Client: I want to understand the surface this nanobody covers on a bacterial dUTP diphosphatase.

The target is: MPSLRVNIKKLHPDAKAPFYATPGSAGCDFYSIEDVTLAPEETKKIRTGIAIEIPTGYFTKLEGRSGLSARGLLLTGGVIDADYRGEVHIVLHNSTKMPFFIEKGDRIAQGVLMPILQANFHEVDKLSETQRGAGGFQSTGIK

The starting nanobody is: DVQLQASGGGSVQAGGSLRLSCVASQNISNINRLGWYRQVPGSQRERVALIQFGLAEYAGSVEGRFTISRDNAKNSIYLQMNNLKPEDSAVYYCRAFYLKNYWGQGTQVTVSS

This is the structural model for those sequences.
């Protein structure tokens, strides 16, 4: 399995390094260092107690854990750029009608390490023709 | 308020099994996070098993040996403990996360060599 060195700094005694649950996992699990209760429809920023040093040319995409997302605890956004050195925070939204409880040590998100490309935009007067054209959600517009 | 009554502890030889029960004073079908915790004197309570929204999670030290389950019809939470080891000796507590956090009274598990 190919891997990249990612330096990690623990900013809190309760912090845990992200963990790949299986050899084939695309994402590593991030842990809460806080006990948090999210009221129905509440969004909260949750501390992980870690900072990570992602190599140039990559970023970490934060994603919800599928079991939690399926049950209404939704991750809202999350890109960790290679030049970010602050604490990683996980932003979660409770879309259910009941309080959602998080304990310190819970796995609350996953991170997928991904390569990046930046676009070099060139303004033109015309774009090439395709069968989809400007057809949005029509039959050939979806690859 | 939810009252929780834990039972089923006792003494057992290493390699043996015990089943802990925790009976709630009210309907638990709407409680989405339930757990079993244990405490050795002089230490903090540690979580050994959790059900959250139907998913079970276990402490590494007990995974493969312990099973948490629930029976909503009986308002009960269970912990099946197999292949017990002396380091599993502790007071075990059930916990329900419903509007507030509720703890059961402890039940002692003692595993002898």
């Amino acid at each position: 399995m190919p891997s990249l060195r990612v330096n990690i700094k623990k900013l809190h005694p309760d912090a845990k390094a992200p963990f790949y649950a299986t050899p084939g996992s695309a994402g590593c699990d991030f842990y809460s260092i806080e006990d948090v209760t999210l009221a129905p429809e509440e969004t909260k920023k949750i501390r992980t107690g870690i900072a990570i040093e992602i190599p140039t040319g990559y970023f970490t995409k934060l994603e919800g854990r599928s079991g939690l997302s399926a049950r209404g605890l939704l991750l809202t956004g999350g890109v960790i750029d290679a030049d970010y050195r602050g604490e990683v925070h996980i932003v979660l939204h409770n879309s259910t009608k009941m309080p959602f409880f998080i304990e310190k040590g819970d796995r609350i998100a996953q991170g997928v390490l991904m390569p990046i490309l930046q676009a070099n935009f060139h303004e033109v007067d015309k774009l090439s023709e395709t069968q989809r054209g400007a057809g949005g959600f029509q039959s050939t517009g979806i690859k | 308020d939810v009252q929780l009554q834990a039972s089923g502890g006792g003494s057992v030889q290493a390699g043996g099994s015990l089943r802990l029960s925790c009976v709630a004073s009210q309907n638990i079908s709407n409680i989405n996070r339930l757990g079993w915790y244990r405490q050795v004197p002089g230490s903090q309570r540690e979580r050994v098993a959790l059900i959250q929204f139907g998913l079970a999670e276990y402490a590494g030290s007990v995974e493969g040996r312990f099973t948490i389950s629930r029976d909503n019809a009986k308002n009960s939470i269970y912990l099946q403990m197999n292949n017990l080891k002396p380091e599993d000796s502790a007071v075990y507590y059930c916990r329900a996360f419903y509007l507030k956090n509720y703890w059961g009274q402890g039940t002692q598990v003692t595993v002898s060599s």

Consultant: That surface combines a helical stretch around Arg71, a strand carrying Phe100 and Phe101, and charged loop residues: Arg65, Glu103, Asp106 and Arg107. Every structure and outcome here is a computer prediction, not a measurement. Numbering is sequential along each chain, with no antibody scheme. Swaps are always in the binder, and each round is compared with the parent, the best design so far.

Client: In CDR1, Asn30 has no steady contact, while Phe97 in CDR3 rests on the target's Phe101 and Glu103. How does N30E+F97Q affect the bound state?

Consultant: It is predicted to be destabilised. Glu30 only grazes the target's Met98, Gln97 keeps just the Phe101 contact, and the binder's Arg33 stops packing against Glu103. Losing the aromatic ring may matter, but neither swap is isolated.

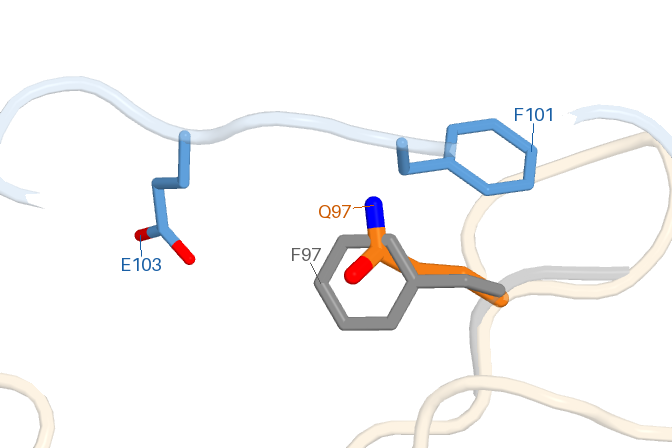
F97Q by the target's Phe101 and Glu103, with the old side chain gray, the new one orange and target residues blue. Only one of the repeated predictions is pictured each time, with dashes for its possible hydrogen bonds; the text follows the consensus of the predictions, so the two can differ.

Client: G54R+F97Y changes that same phenylalanine and a CDR2 glycine with no steady contact. Does this variant bind less well than the parent?

Consultant: Yes, less well, as modelled. Tyr97 hydrogen-bonds to the target's Thr37 and keeps Phe101, but both it and the binder's Arg33 lose their packing on Glu103. Arg54 finds no partner. The new bond apparently cannot offset the pair's costs.

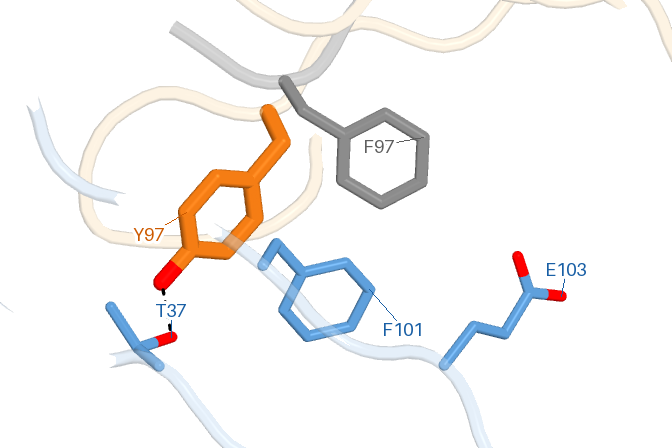
F97Y with the target's Thr37, Phe101 and Glu103.

Client: Phe53 in CDR2 lies against the target's Arg71 and Phe100, its backbone hydrogen-bonding to Arg71. Does F53D+F97A improve binding?

Consultant: No, predicted binding is far worse, with no reliable placement of the nanobody. Removing two rings at once probably strips away too much nonpolar contact.

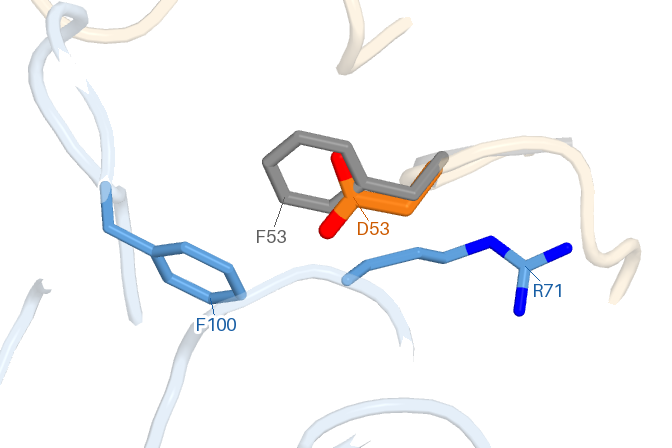
F53D overlaid on the parent's pose, near the target's Arg71 and Phe100.

Client: Next door, Gln52 touches the target's Phe100. What does Q52F+F53L do to the bound state?

Consultant: It is predicted to be stabilised, so this becomes the parent. Phe52 reaches the target's Leu68, Leu73, Phe100 and Ile102, while Leu53 keeps the old contacts and adds Leu68. The binder's Asn32 also gains a hydrogen bond to the target's Pro99 backbone. Together the swaps seem to cover a hydrophobic patch more fully.

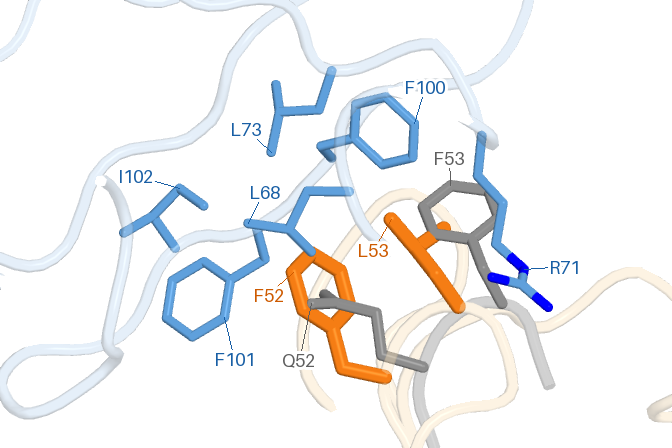
Q52F+F53L among the target's Leu68, Arg71, Leu73, Phe100, Phe101 and Ile102.

Client: Asn30 now brushes the target's Met98. Does N30I bind less well than the parent?

Consultant: Yes, far less well in the prediction, which settles on no trustworthy pose. So faint a contact does not explain that. Perhaps the branched side chain distorts CDR1.

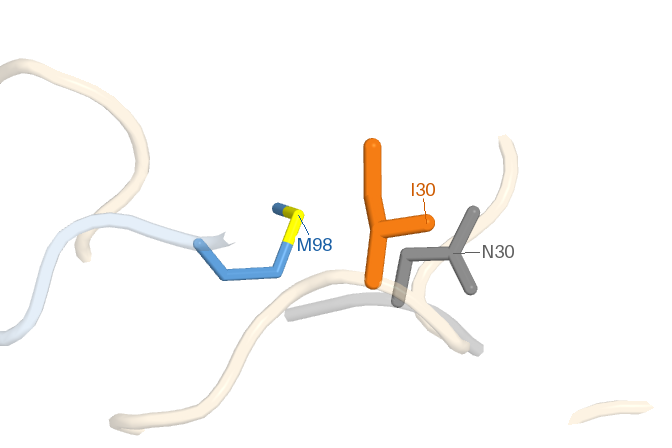
N30I near the target's Met98.

Client: In CDR2, Leu55 sits on the target's Gly67, and Ala56 has no lasting contact. Does L55I+A56I improve binding?

Consultant: Yes, by prediction, and both carry forward. Ile55 touches the target's Leu68 as well as Gly67, though Ile56 makes no steady contact and the binder's Asn32 loses its hydrogen bond. A closer fit against the helix is plausible, but the credit cannot be divided.

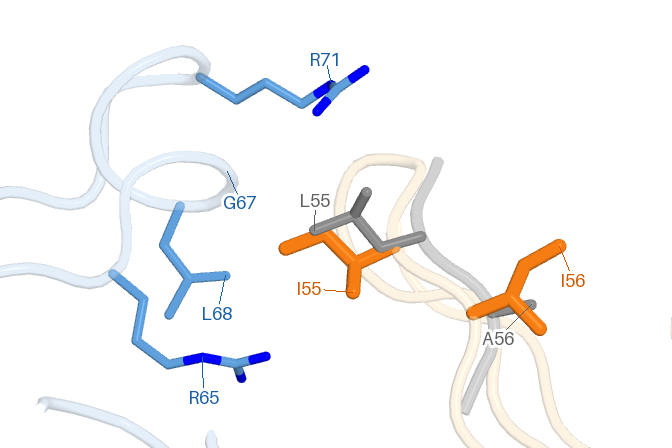
L55I+A56I beside the target's Arg65, Gly67, Leu68 and Arg71.

Client: In this parent, Asn30 has no steady partner. How would you characterise the impact of N30G?

Consultant: The modelled bound state is essentially unaltered, so the parent stays. Glycine makes no contact either. The asparagine side chain seems dispensable, even though isoleucine is poorly tolerated.

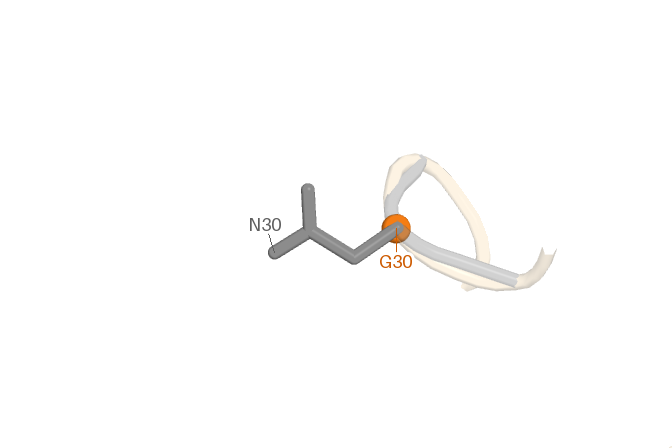
N30G, with no target residue near enough to draw.

Client: Arg33 in CDR1 forms salt bridges with the target's Glu103 and Asp106, packs against its Phe101 and hydrogen-bonds to that residue's backbone. Leu99 in CDR3 touches the target's Pro99. Does R33V+L99F bind less well?

Consultant: Yes, far less well by prediction, and no dependable pose emerges. Valine can supply neither the charge nor the side-chain hydrogen bond, a likely cause, though Phe99 may contribute.

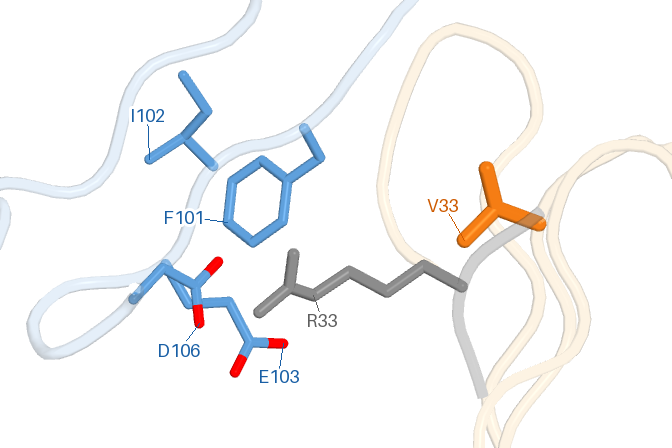
R33V facing the target's Phe101, Ile102, Glu103 and Asp106.

Client: L99G+N101L changes that leucine and the CDR3 asparagine lying against the target's Phe101. Does it improve binding?

Consultant: Yes, in the model, giving a new parent. Gly99 scarcely reaches the target's Pro99, and Leu101 keeps the Phe101 contact. Leucine may suit an aromatic face better than an amide does, or glycine may relax the loop.

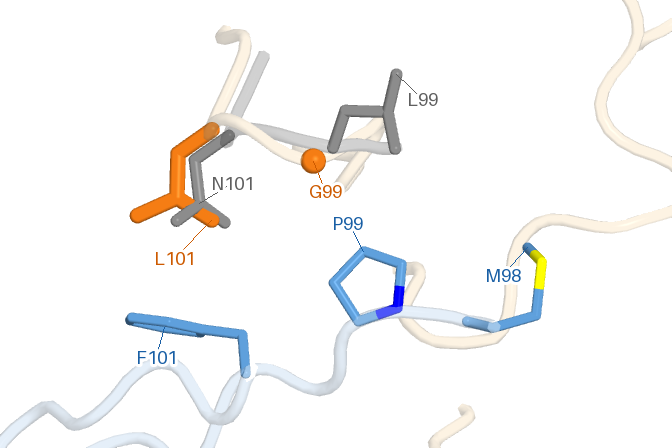
L99G+N101L near the target's Met98, Pro99 and Phe101.

Client: Phe52 currently nestles against the target's Leu68 and Leu73. What is the effect of F52L on the bound state?

Consultant: The prediction has it destabilised. Leu52 touches the target's Leu68 and Phe100, but both it and the binder's Leu53 lose Leu73. The larger ring probably fills this patch better.

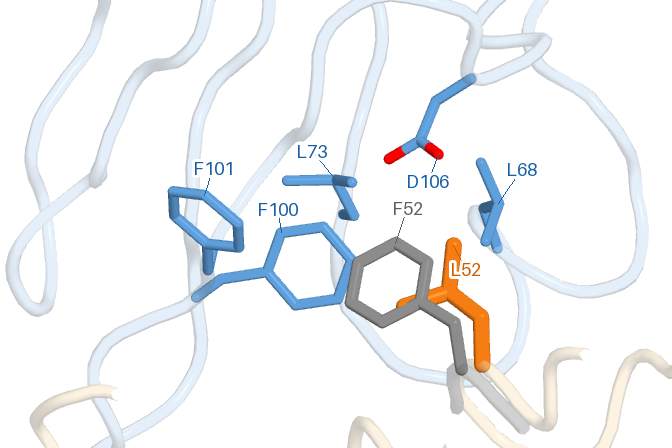
F52L amid the target's Leu68, Leu73, Phe100, Phe101 and Asp106.

Client: Ile55 contacts the target's Gly67 and Leu68, and Arg95 in CDR3 forms a salt bridge with its Glu103. Does I55L+R95Y bind less well than the parent?

Consultant: Yes, the computed drop is large. Leu55 keeps both contacts, while Tyr95 offers Glu103 only a neutral hydrogen bond. The missing charge is my main suspect, although leucine could share the blame.

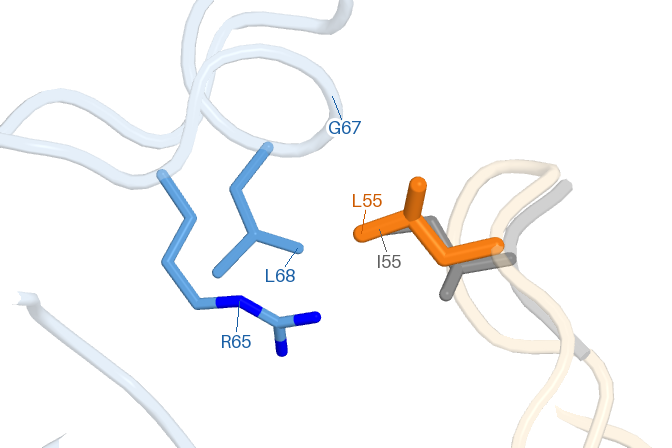
I55L beside the target's Arg65, Gly67 and Leu68.

Client: Arg33 and Arg95 both pair with the target's Glu103. Does R33K+R95K improve binding?

Consultant: No, it is expected to make binding much worse. The lysines keep the salt bridges, and Lys33 keeps the bond to the target's Phe101 backbone, so the contacts leave this unexplained. Arginine's flat guanidinium group, with its several hydrogen-bond donors, may matter at one or both positions.

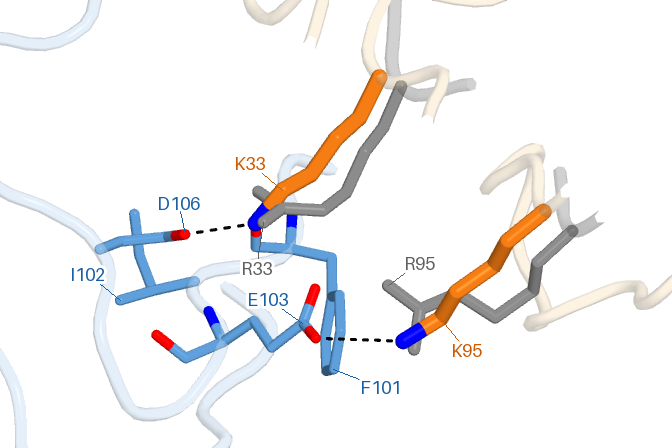
R33K+R95K with the target's Phe101, Ile102, Glu103 and Asp106.

Client: R33N alone replaces the arginine linking the target's Phe101, Glu103 and Asp106. What happens to the bound state?

Consultant: It is strongly destabilised in the prediction, with no credible docking. This isolates position 33. Asparagine is polar, but presumably too short, and it lacks the charge to pair with the two acids.

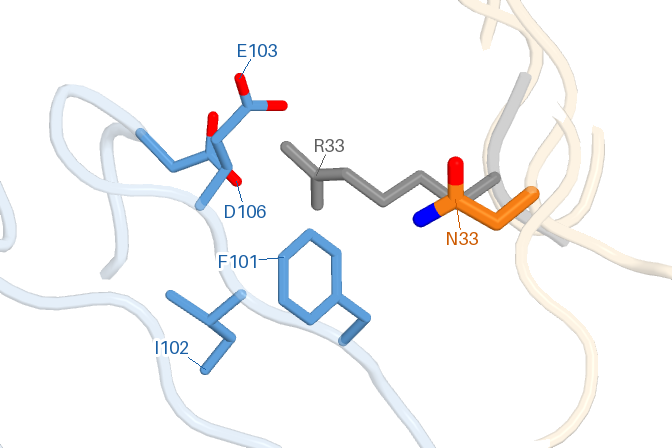
R33N opposite the target's Phe101, Ile102, Glu103 and Asp106.

Client: Phe52 covers the target's Leu68 and Leu73, and Phe97 now spans its Pro99, Phe100 and Phe101. Does F52K+F97V bind less well?

Consultant: Yes, far less well as computed, and the pose is uncertain. Lysine would bring charge into a greasy patch, and valine would cover less of the strand. Either could be responsible.

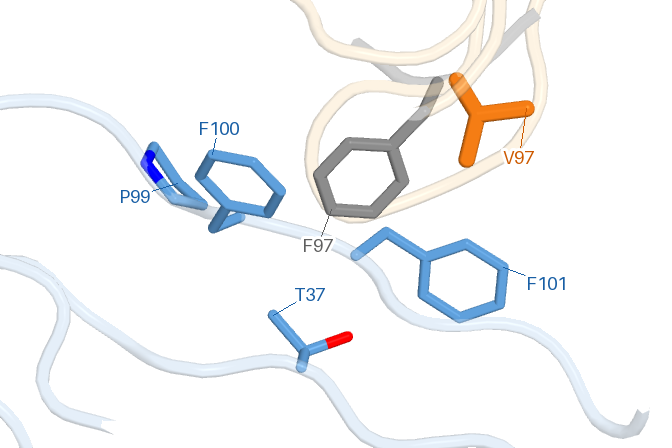
F97V near the target's Thr37, Pro99, Phe100 and Phe101.

Client: I55V shortens the side chain resting on the target's Gly67 and Leu68. Does it improve binding?

Consultant: Yes, predicted binding improves, and Val55 joins the parent. It touches the same two residues, so the contacts give no reason. A compact side chain branched near the backbone may simply sit more comfortably against the helix.

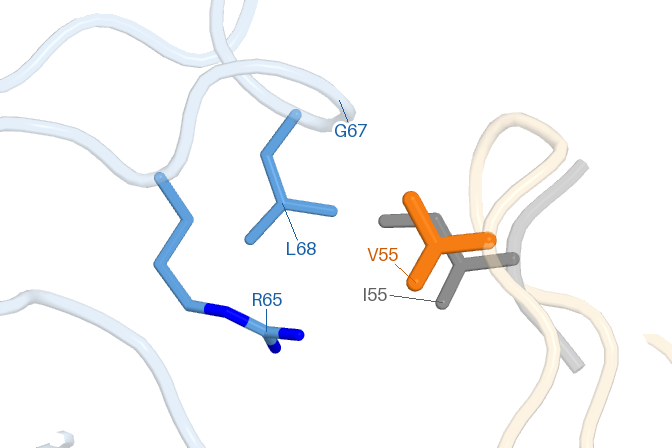
I55V beside the target's Arg65, Gly67 and Leu68.

Client: R95F alone replaces the arginine bridging to the target's Glu103. How does the bound state respond?

Consultant: It is predicted to be greatly destabilised. Phe95 makes no steady contact with the target. That supports a need for the salt bridge, which the tyrosine variant also lacks.

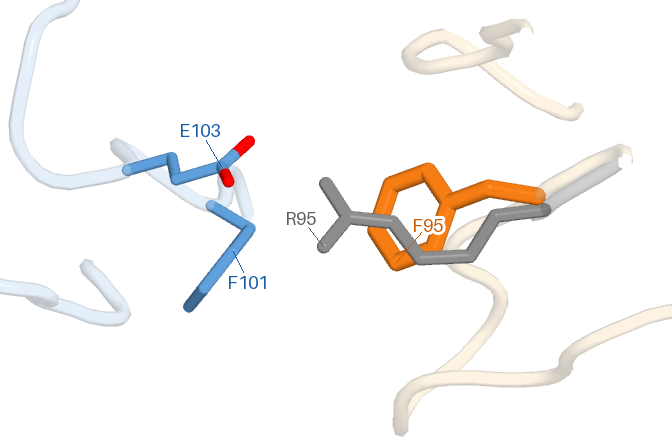
R95F near the target's Phe101 and Glu103.

Client: Leu50 in CDR2 just skims the target's Asp106. Does L50R bind less well than the parent?

Consultant: Yes, much less well in the model. Arg50 does form a salt bridge with Asp106, but the binder's Asn32 loses the target's Pro99 and Phe100, and Phe52 loses Leu73. The binder's Arg33 and Arg47 already pair with Asp106, so another arginine may crowd the site and shift the fit.

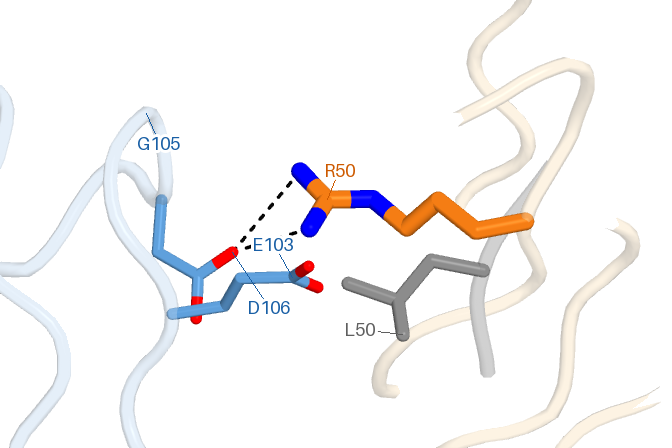
L50R by the target's Glu103, Gly105 and Asp106.

Client: Val55 lies on the target's Gly67 and Leu68, and Leu101 on the target's Phe101. Does V55L+L101F improve binding?

Consultant: No, the prediction is far worse. Both new residues keep those partners, but the binder's Tyr37 stops packing on the target's Glu103, and Phe97 loses Phe100. Extra bulk at either position may nudge the surfaces apart.

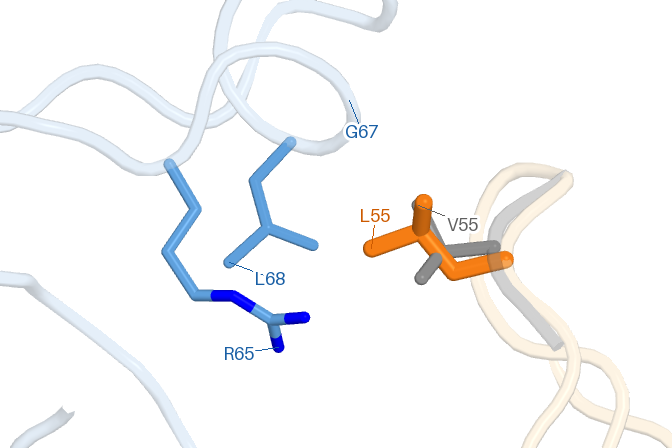
V55L beside the target's Arg65, Gly67 and Leu68.

Client: Which design comes out best overall?

Consultant: The one carrying Q52F+F53L+L55V+A56I+L99G+N101L. It is predicted to bind far better than the start, with a confidently modelled interface.

Its sequence is: DVQLQASGGGSVQAGGSLRLSCVASQNISNINRLGWYRQVPGSQRERVALIFLGVIEYAGSVEGRFTISRDNAKNSIYLQMNNLKPEDSAVYYCRAFYGKLYWGQGTQVTVSS

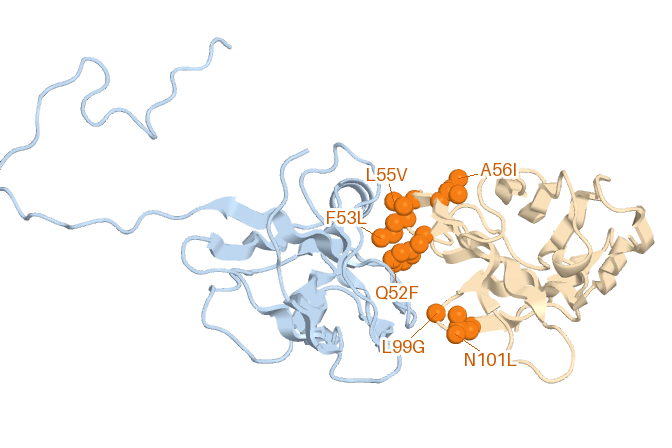
The whole final complex, with the target pale blue, the binder pale orange and side chains that differ from the start as orange spheres.

Client: So what does this target want from a binder?

Consultant: The predictions favor a charged anchor flanked by well-fitted nonpolar groups. The target's Glu103 and Asp106 call for arginine at binder position 33, with Arg95 also on Glu103. Framework Arg47 and Tyr37 join that network, and Glu57 pairs with the target's Arg65 and Arg107, though those three binder residues are never varied.

On the target's hydrophobic patch of Leu68, Leu73 and Phe100, the predictions favor Phe52 alongside Leu53, with a compact Val55 against Gly67 and Leu68. Over the target's Pro99 to Phe101, they favor Phe97, with Leu101 accompanied by Gly99, although those positions only ever change in paired swaps.

Avoid neutral residues at binder positions 33 and 95, lysine at both together, another arginine at 50, isoleucine at 30, a smaller side chain at 52 and probably extra bulk at 55 or 101.